User: What surface does this antibody Fv cover on its target, a papain fold toxin domain-containing protein from Pseudomonadota?

Target: MANSISNVRALAFSVTRKFGLNKCYECAIELRQVLSAAGKKGCILRLKTKGGRGYIVMKDSRFKLPFPTQGDEAIANTGQHFGVYVDGFVFDNVHREGIARGGWLDTFDCDVHSFELTEQDPF

Starting Fv: VH: EVQLVESGGGLVQPGGSLRLSCAASGFTLSSYIMHWVRQAPGKGLEWVASIYALVGDTSYADSVKGRFTISADTSKNTAYLQMNSLRAEDTAVYYCARLLSERESGRGDYFDYWGQGTLVTVSS VL: DIQMTQSPSSLSASVGDRVTITCRASQSIYSGLAWYQQKPGKAPKLLIYSASTLQSGVPSRFSGSRSGTDFTLTISSLQPEDFATYYCQQGSSYPLTFGQGTKVEIK

The two are predicted to dock like this:
């Protein structure tokens, strides 16, 4: 009952809705704390650009994707983005109700079109 | 038809308490994030508090933390704002508002329905 | 906290005029901005969300646009019922914050 993805989504959304752009790490930290306290297991995923200007954008057509992007079109300016992986889904401040892990990386782009993905901070 | 109706406003002395109610109809309140937003006379809008009754989540503006408590009674489809230790700067019209669905909003929190507001005046 | 700076604070215009109201965010909010209309004695009414998406039931003379952290509400042909105060609101990060408002008066 408490382990259904619908319950995890609602709980994750109560956190993710509060964090705007460039707050992805703070979002991941609070998600980890809240989901761990609810008995969930997972880890933080770190996405890091392999060079370039350090701007990460969404491929979603709502965001218009000419590359390279100015900082104000980016969801991250540090070359890094963070999400929380739980129960096959990744939650972050731009996938606020989660996305299947297999698709998460593919929603992002940067000027060098290449990322390093790291699992960290298991809980 | 979605409706939100606030009640419970009035005149209160500094240090006093009031409880505001927001009766919801046309939707199940616990399925939405509900908010209180206030507007001091002649001033702009200020977010106050939110509740997501489904998961028991609440959030507060720094200006009201420790003094205000947002709650919900799902059997009455009603949200509440308990306001304690009231100050003159709490004088405002208080609106309850419903969060626009995240699927329709994309990546932000917006308010698609508002109540009519209830006036709270904190004065000696 | 993200500050929303709205301009002008007030304006007067004639029926049929194009009216433009601007709002600037103190930091990036991407498209996380809404516009509300508030008439005297009434609650705000959502006009536009996600910077440019028109809420259902809102006349097409209202439009929104974004350039970086600058956002614009445009009323293409002002009508008598558009007398109101308009607010922008960033929905991207908590605490949610509003611009100080623009009062539109009909000449």
């Amino acid at each position: 009952m408490a382990n259904s993805i619908s319950n995890v989504r609602a709980l994750a959304f109560s956190v993710t809705r509060k964090f705007g752009l460039n707050k992805c790490y703070e979002c991941a930290i609070e998600l980890r704390q809240v989901l761990s306290a609810a008995g969930k297991k997972g880890c933080i995923l770190r996405l890091k650009t392999k060079g370039g200007r350090g701007y990460i954008v969404m491929k979603d057509s709502r965001f218009k994707l000419p590359f390279p992007t100015q900082g104000d079109e980016a969801i991250a300016n540090t070359g890094q983005h963070f999400g929380v992986y739980v129960d096959g889904f990744v939650f972050d401040n731009v996938h606020r109700e989660g996305i299947a892990r297999g698709g998460w990386l593919d929603t992002f782009d940067c000027d060098v079109h290449s990322f390093e993905l790291t699992e960290q901070d298991p809980f | 038809e979605v409706q939100l109706v606030e009640s419970g406003g009035g005149l209160v002395q500094p240090g006093g308490s009031l409880r505001l109610s927001c009766a919801a109809s046309g939707f199940t309140l616990s399925s939405y994030i509900m908010h209180w937003v206030r507007q001091a006379p002649g001033k702009g809008l200020e977010w106050v508090a939110s509740i997501y009754a489904l998961v028991g989540d609440t959030s507060y503006a720094d200006s009201v933390k420790g003094r205000f408590t947002i709650s919900a009674d799902t059997s009455k489809n009603t949200a509440y704002l308990q306001m304690n230790s009231l100050r003159a700067e709490d004088t405002a019209v208080y609106y309850c508002a419903r969060l626009l669905s995240e699927r329709e909003s994309g990546r932000g929190d917006y308010f698609d329905y508002w109540g009519q507001g209830t006036l709270v005046t904190v004065s000696s | 906290d993200i500050q929303m700076t709205q301009s002008p604070s007030s304006l007067s215009a004639s029926v049929g005029d194009r009216v433009t109201i601007t709002c600037r965010a103190s930091q990036s909010i991407y498209s996380g901005l809404a516009w509300y209309q508030q008439k005297p004695g009434k609650a705000p009414k959502l006009l536009i969300y996600s910077a440019s998406t028109l809420q259902s039931g809102v006349p097409s003379r209202f439009s929104g646009s974004r350039s970086g952290t600058d956002f614009t509400l445009t009323i293409s042909s002002l009508q008598p019922e558009d007398f109101a105060t308009y607010y922008c609101q960033q929905g991207s990060s908590y605490p949610l914050t509003f611009g100080q408002g623009t009062k539109v008066e009909i000449k």

Reply: It covers one face of a helix, where the target presents hydrophobic Ala10, Leu11 and Phe13 beside positively charged Arg17 and Lys18. It also reaches loops bearing Leu21, Asp72, Glu73 and Arg96. Numbering is sequential along each chain. All structures and binding changes here are computer predictions, not lab measurements.

User: Call the best design so far the incumbent. How does it fare with heavy-chain serine 101 to glutamate and light-chain serine 92 to glutamine?

Reply: Ser101, in CDR-H3, has no steady contact, while Ser92, in CDR-L3, hydrogen-bonds through its backbone to target Arg96. The mutant underperforms in silico. Its placement on the target is uncertain, so contacts cannot explain the loss.

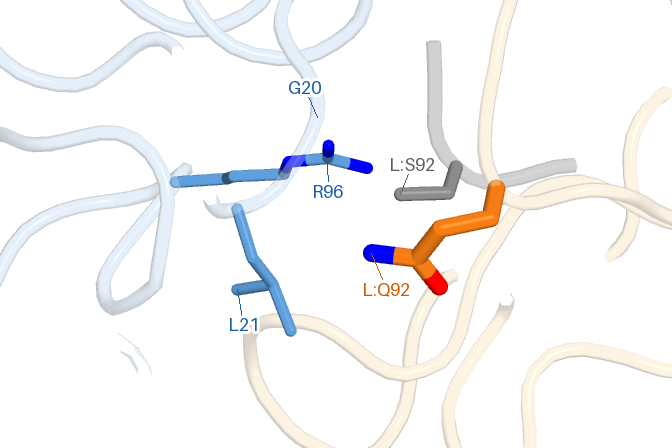
Light-chain serine 92 to glutamine near target Gly20, Leu21 and Arg96, with the old side chain gray, the new one orange and target residues blue. Throughout, dashed lines are the polar contacts of just the one model drawn; the text goes by what most predictions agree on, which may be fewer bonds.

User: What about light-chain serine 28 to tyrosine with light-chain serine 92 to lysine?

Reply: Ser28, in CDR-L1, grazes target Leu21 and Asp72, and Ser92 has its bond to Arg96. Predicted affinity decreases sharply. No reliable binding arrangement emerges, though lysine might be repelled by Arg96.

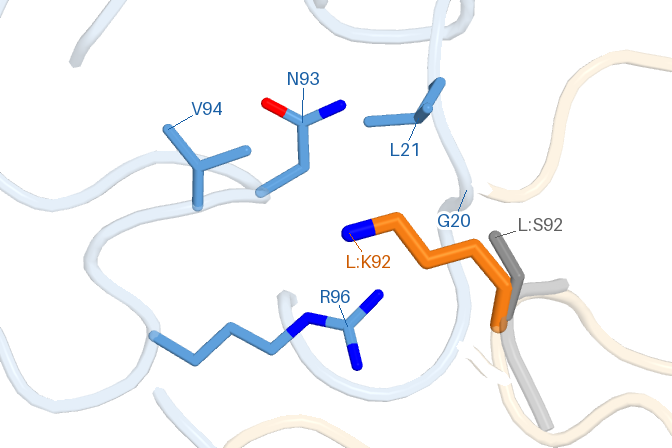
Light-chain serine 92 to lysine, overlaid on the incumbent's pose, near target Leu21, Val94 and Arg96.

User: And heavy-chain valine 55 to isoleucine with heavy-chain arginine 107 to alanine?

Reply: Val55, in CDR-H2, rests against target Ala10 and Leu11, and Arg107, in CDR-H3, just brushes Arg96. This mutant is far less likely to bind, by the model. With no trustworthy pose, neither mutation can be singled out.

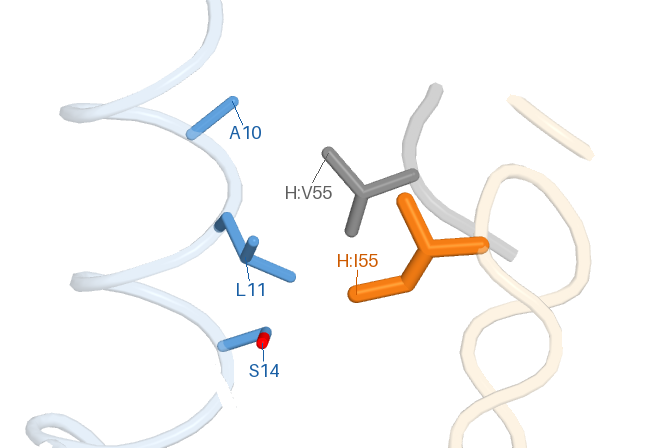
Heavy-chain valine 55 to isoleucine beside target Ala10, Leu11 and Ser14.

User: Suppose we take heavy-chain serine 50 to arginine and heavy-chain aspartate 57 to glutamate.

Reply: Both lie in CDR-H2. Ser50 hydrogen-bonds to target Arg17, while Asp57 touches Ser14 and forms salt bridges with Arg17 and Lys18. The pair is computed to be highly unfavorable. The new contacts are uncertain, but arginine may crowd Arg17, and the longer glutamate may misplace its charge.

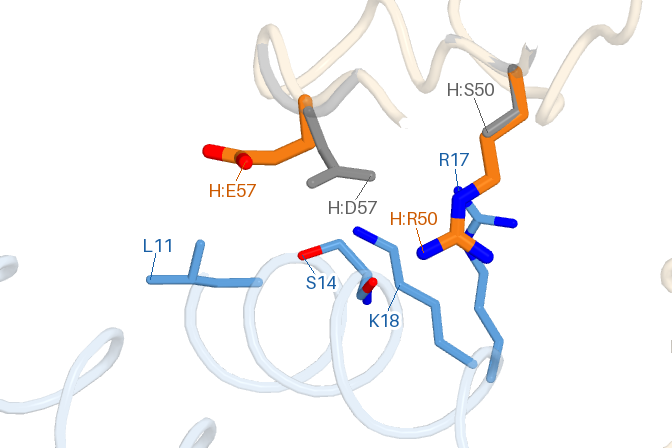
Heavy-chain serine 50 to arginine and aspartate 57 to glutamate, overlaid on the incumbent's pose, near target Ser14, Arg17 and Lys18.

User: What happens with heavy-chain isoleucine 33 to tyrosine and heavy-chain leucine 99 to serine?

Reply: Ile33, in CDR-H1, lies against target Arg17, and Leu99, in CDR-H3, has no consistent partner. Together the mutations are predicted to impair binding severely. The pose is unresolved, although a ring may fit poorly beside Arg17.

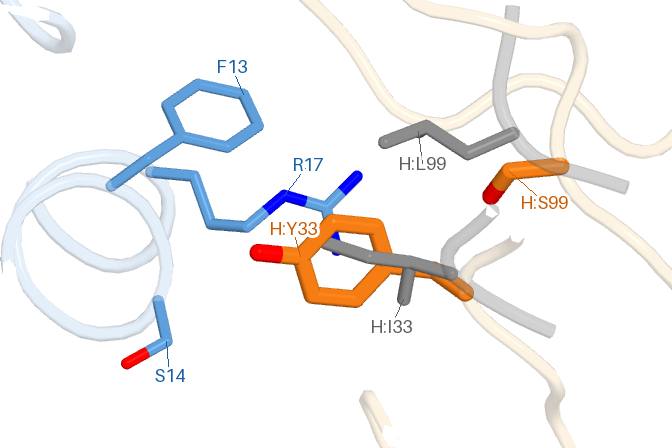
Heavy-chain isoleucine 33 to tyrosine and leucine 99 to serine near target Phe13, Ser14 and Arg17.

User: How about heavy-chain arginine 107 to lysine with light-chain glycine 91 to arginine?

Reply: Arg107 only skims target Arg96, and Gly91, in CDR-L3, makes no lasting contact. The mutant underperforms badly in silico. It has no dependable pose, but replacing glycine with a long, charged side chain could disturb the loop.

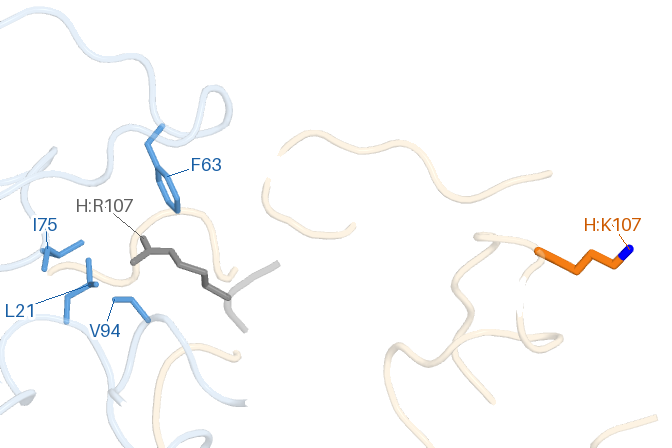
Heavy-chain arginine 107 to lysine, overlaid on the incumbent's pose, near target Leu21, Phe63 and Val94.

User: And heavy-chain arginine 107 to glycine with light-chain serine 92 to glutamine?

Reply: Both sit by target Arg96, which Arg107 brushes and the Ser92 backbone binds. Predicted affinity decreases, and the placement is again unclear. Both mutants containing Gln92 lose ground, which casts suspicion on it without isolating it.

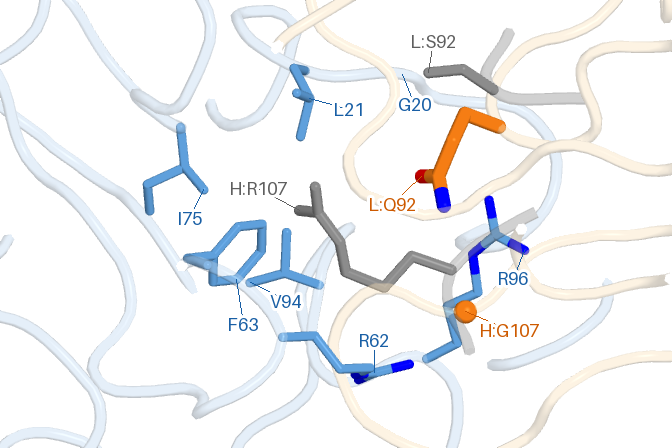
Light-chain serine 92 to glutamine and heavy-chain arginine 107 to glycine near target Leu21, Arg62, Val94 and Arg96.

User: What of heavy-chain isoleucine 33 to leucine and light-chain isoleucine 29 to leucine?

Reply: Ile33 leans on target Arg17, while Ile29, in CDR-L1, has no stable target contact. By the model, binding becomes much less likely. There is no firm pose to interpret, but as these residues are isomers, side-chain shape presumably matters at one site or both.

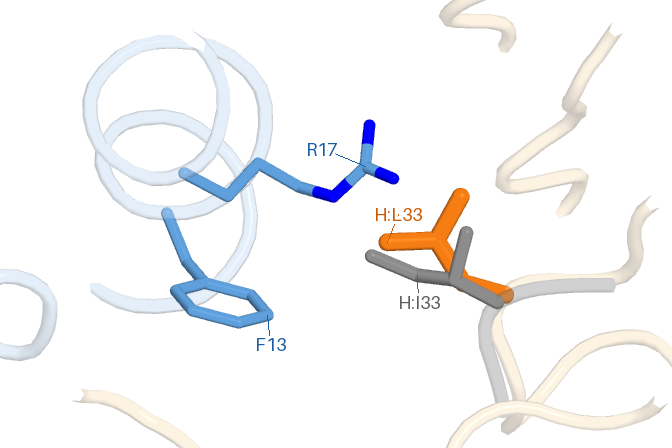
Heavy-chain isoleucine 33 to leucine beside target Phe13 and Arg17.

User: What do heavy-chain serine 59 to arginine and light-chain tyrosine 30 to leucine do?

Reply: Ser59, in CDR-H2, hydrogen-bonds to target Lys18, and Tyr30, in CDR-L1, nestles against Leu21, Phe63 and Glu73. The combination is computed to be strongly unfavorable. Its contacts cannot be read with confidence, though arginine next to Lys18 could bring repulsion.

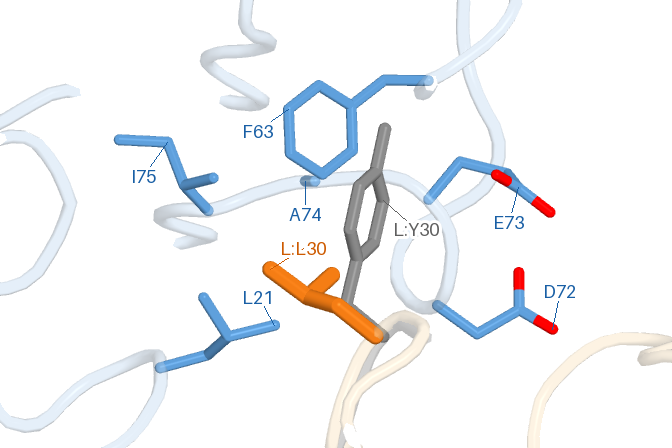
Light-chain tyrosine 30 to leucine, overlaid on the incumbent's pose, near target Leu21, Phe63 and Glu73.

User: And heavy-chain aspartate 57 to tryptophan?

Reply: Asp57 touches target Ser14 and pairs with both Arg17 and Lys18. Predicted affinity decreases steeply. No convincing pose results, but a bulky neutral ring cannot form those salt bridges, which probably contributes.

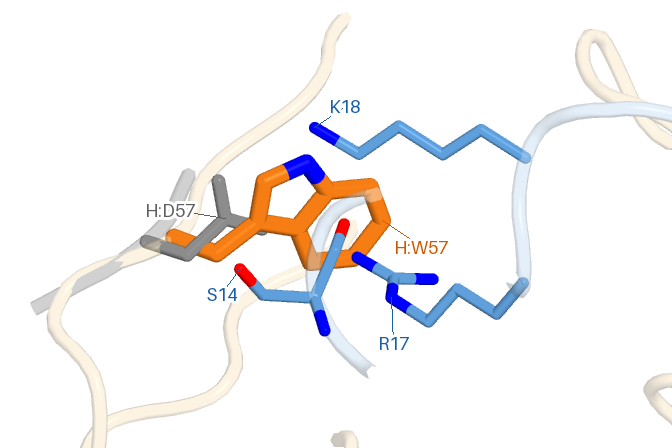
Heavy-chain aspartate 57 to tryptophan, overlaid on the incumbent's pose, near target Ser14, Arg17 and Lys18.

User: What about light-chain serine 93 to glutamate and light-chain tyrosine 94 to glutamate?

Reply: In CDR-L3, Ser93 grazes target Lys18 and Gly20. Tyr94 lies against Arg17 and Lys18, hydrogen-bonding to the former and to the latter's backbone. The mutant outperforms the incumbent in silico by a wide margin and replaces it.

Glu93 contacts target Phe19 and Gly20 and forms a salt bridge with Lys23. Glu94 forms one with Arg17 and keeps the backbone bond to Lys18. Elsewhere, light-chain Ser28 gains a hydrogen bond to the target's Asp72 backbone. Matching this positive patch with acids likely explains the gain, though their separate shares are unknown.

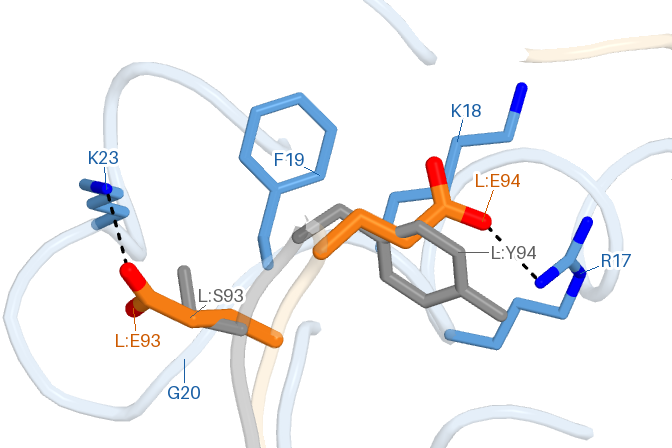
Light-chain serine 93 to glutamate and tyrosine 94 to glutamate near target Arg17, Lys18, Gly20 and Lys23.

User: From there, what about heavy-chain valine 55 to tryptophan and light-chain serine 31 to threonine?

Reply: Val55 covers target Ala10 and Leu11, and Ser31 hydrogen-bonds to Arg62 in this incumbent. These mutations are predicted to impair binding greatly. Trp55 keeps Leu11 but trades Ala10 for Ala2 and Asn7, Thr31 has no steady contact, and heavy-chain Asp57 loses its bridge to Arg17. The ring may displace CDR-H2, though the lost Ser31 bond could also matter.

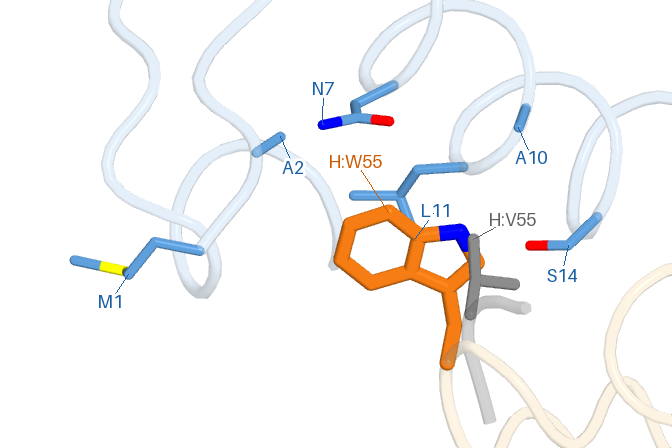
Heavy-chain valine 55 to tryptophan near target Ala2, Asn7, Ala10 and Leu11.

User: And heavy-chain arginine 107 to leucine?

Reply: Arg107 now rests on target Met58, close to the like charge of Arg62. Predicted affinity increases, making this the incumbent. Leu107 settles against target Val94, so it probably relieves repulsion while adding hydrophobic contact. The earlier alanine and glycine also remove the charge, but they offer less surface and come with other mutations.

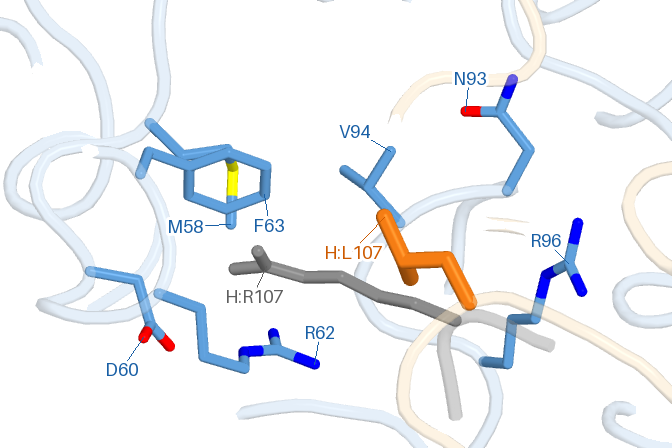
Heavy-chain arginine 107 to leucine near target Met58, Arg62 and Val94.

User: What about heavy-chain threonine 58 to arginine with light-chain tyrosine 30 to leucine?

Reply: Thr58 hardly reaches target Lys18, while Tyr30 contacts Leu21, Phe63 and Glu73. The pair is computed to be favorable, and both mutations join the incumbent. Arg58 still only grazes Lys18, Leu30 keeps Leu21 and Glu73, and heavy-chain Arg103 gains contact with target Glu97. These shifts do not clearly explain the gain. Since Leu30 is tolerated here, its earlier loss may reflect heavy-chain Arg59 or the different background.

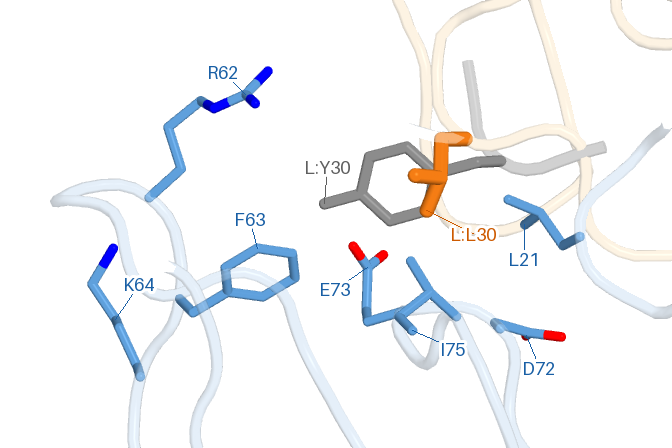
Light-chain tyrosine 30 to leucine near target Leu21, Phe63 and Glu73.

User: How do heavy-chain leucine 54 to glutamine and light-chain glycine 91 to serine fare?

Reply: Leu54 skims target Ala10, and Gly91 skims Arg96. The mutant is much less likely to bind, by the model. Both new residues remain marginal, and light-chain Ser92 gains a backbone bond to target Gly20. However, heavy-chain Asp109 loses its salt bridge to Arg17, and heavy-chain Arg103 leaves Glu97. The damage therefore seems indirect, perhaps through shifted loops.

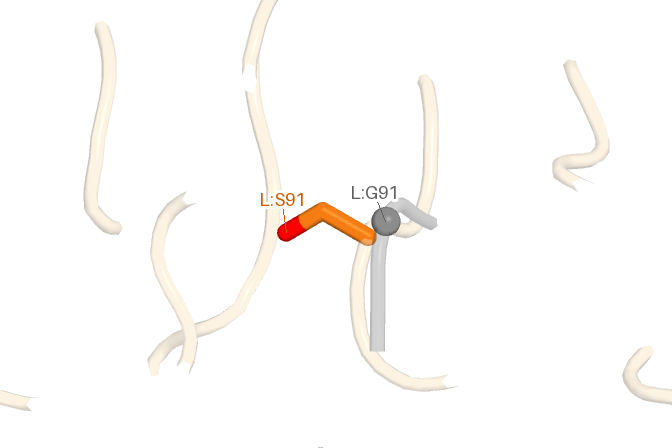
Light-chain glycine 91 to serine, with no target residue close enough to be drawn.

User: And light-chain serine 92 to tyrosine?

Reply: Ser92 still makes its backbone bond to target Arg96. The mutation is predicted to impair binding substantially. Tyr92 keeps that bond and presses against Gly20, Leu21 and Arg96, but light-chain Arg66 loses its hydrogen bond to the target's Asp72 backbone. Extra bulk may nudge the light chain out of place, consistent with the losses involving glutamine and lysine here.

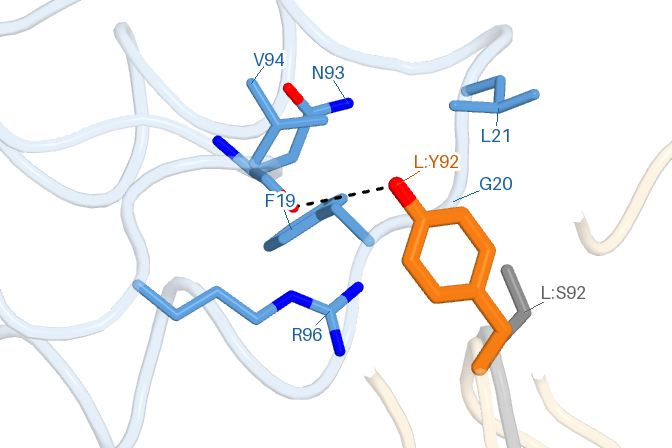
Light-chain serine 92 to tyrosine near target Gly20, Leu21 and Arg96.

User: What about heavy-chain serine 50 to tyrosine with light-chain leucine 30 to valine?

Reply: Ser50 hydrogen-bonds to target Arg17, and Leu30 touches Leu21 and Glu73. In silico, the mutant underperforms by a large margin. Tyr50 keeps the bond and lies against Arg17, while Val30 trades Glu73 for Phe63. Heavy-chain Asp57 loses both salt bridges, and heavy-chain Tyr52 leaves target Ala10. Crowding by Tyr50 is plausible, as with arginine there, but valine may contribute.

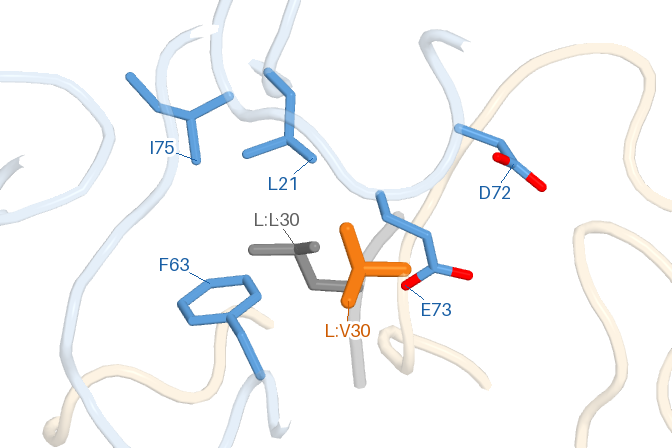
Light-chain leucine 30 to valine near target Leu21, Phe63 and Glu73.

User: Which design comes out best, and what does this target want?

Reply: The best carries heavy-chain Arg58 and Leu107 with light-chain Leu30, Glu93 and Glu94. It far outperforms the starting Fv in silico, with a confidently predicted interface.

Its sequence is: VH: EVQLVESGGGLVQPGGSLRLSCAASGFTLSSYIMHWVRQAPGKGLEWVASIYALVGDRSYADSVKGRFTISADTSKNTAYLQMNSLRAEDTAVYYCARLLSERESGLGDYFDYWGQGTLVTVSS VL: DIQMTQSPSSLSASVGDRVTITCRASQSILSGLAWYQQKPGKAPKLLIYSASTLQSGVPSRFSGSRSGTDFTLTISSLQPEDFATYYCQQGSEEPLTFGQGTKVEIK

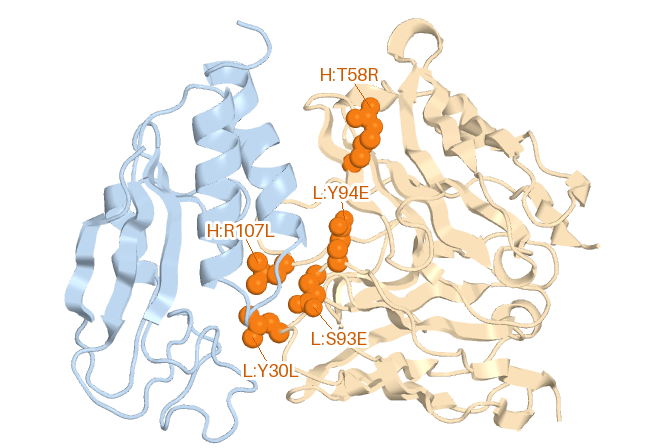
The whole final complex, with the target pale blue, the binder pale orange and side chains that differ from the start as orange spheres.

Above all, the predictions favor acids facing the target's Arg17, Lys18 and Lys23, supplied by heavy-chain Asp57 and Asp109 and light-chain Glu93 and Glu94. Positive charge suits the target's acidic spots, with heavy-chain Arg103 at Glu97 and light-chain framework Arg66 at Glu73.

They also favor moderately sized hydrophobic side chains: heavy-chain Val55 on target Ala10 and Leu11, heavy-chain Ile33 and Leu99 on Phe13, heavy-chain Leu107 on Val94, and light-chain Leu30 on Leu21.

They argue against bulk at light-chain 92, tryptophan at heavy-chain 57 and arginine at heavy-chain 107. On the weaker evidence of paired mutations, they also favor keeping heavy-chain Ser50 and light-chain Gly91 small. Added contact appears to be a poor trade when it disrupts the salt bridges around target Arg17.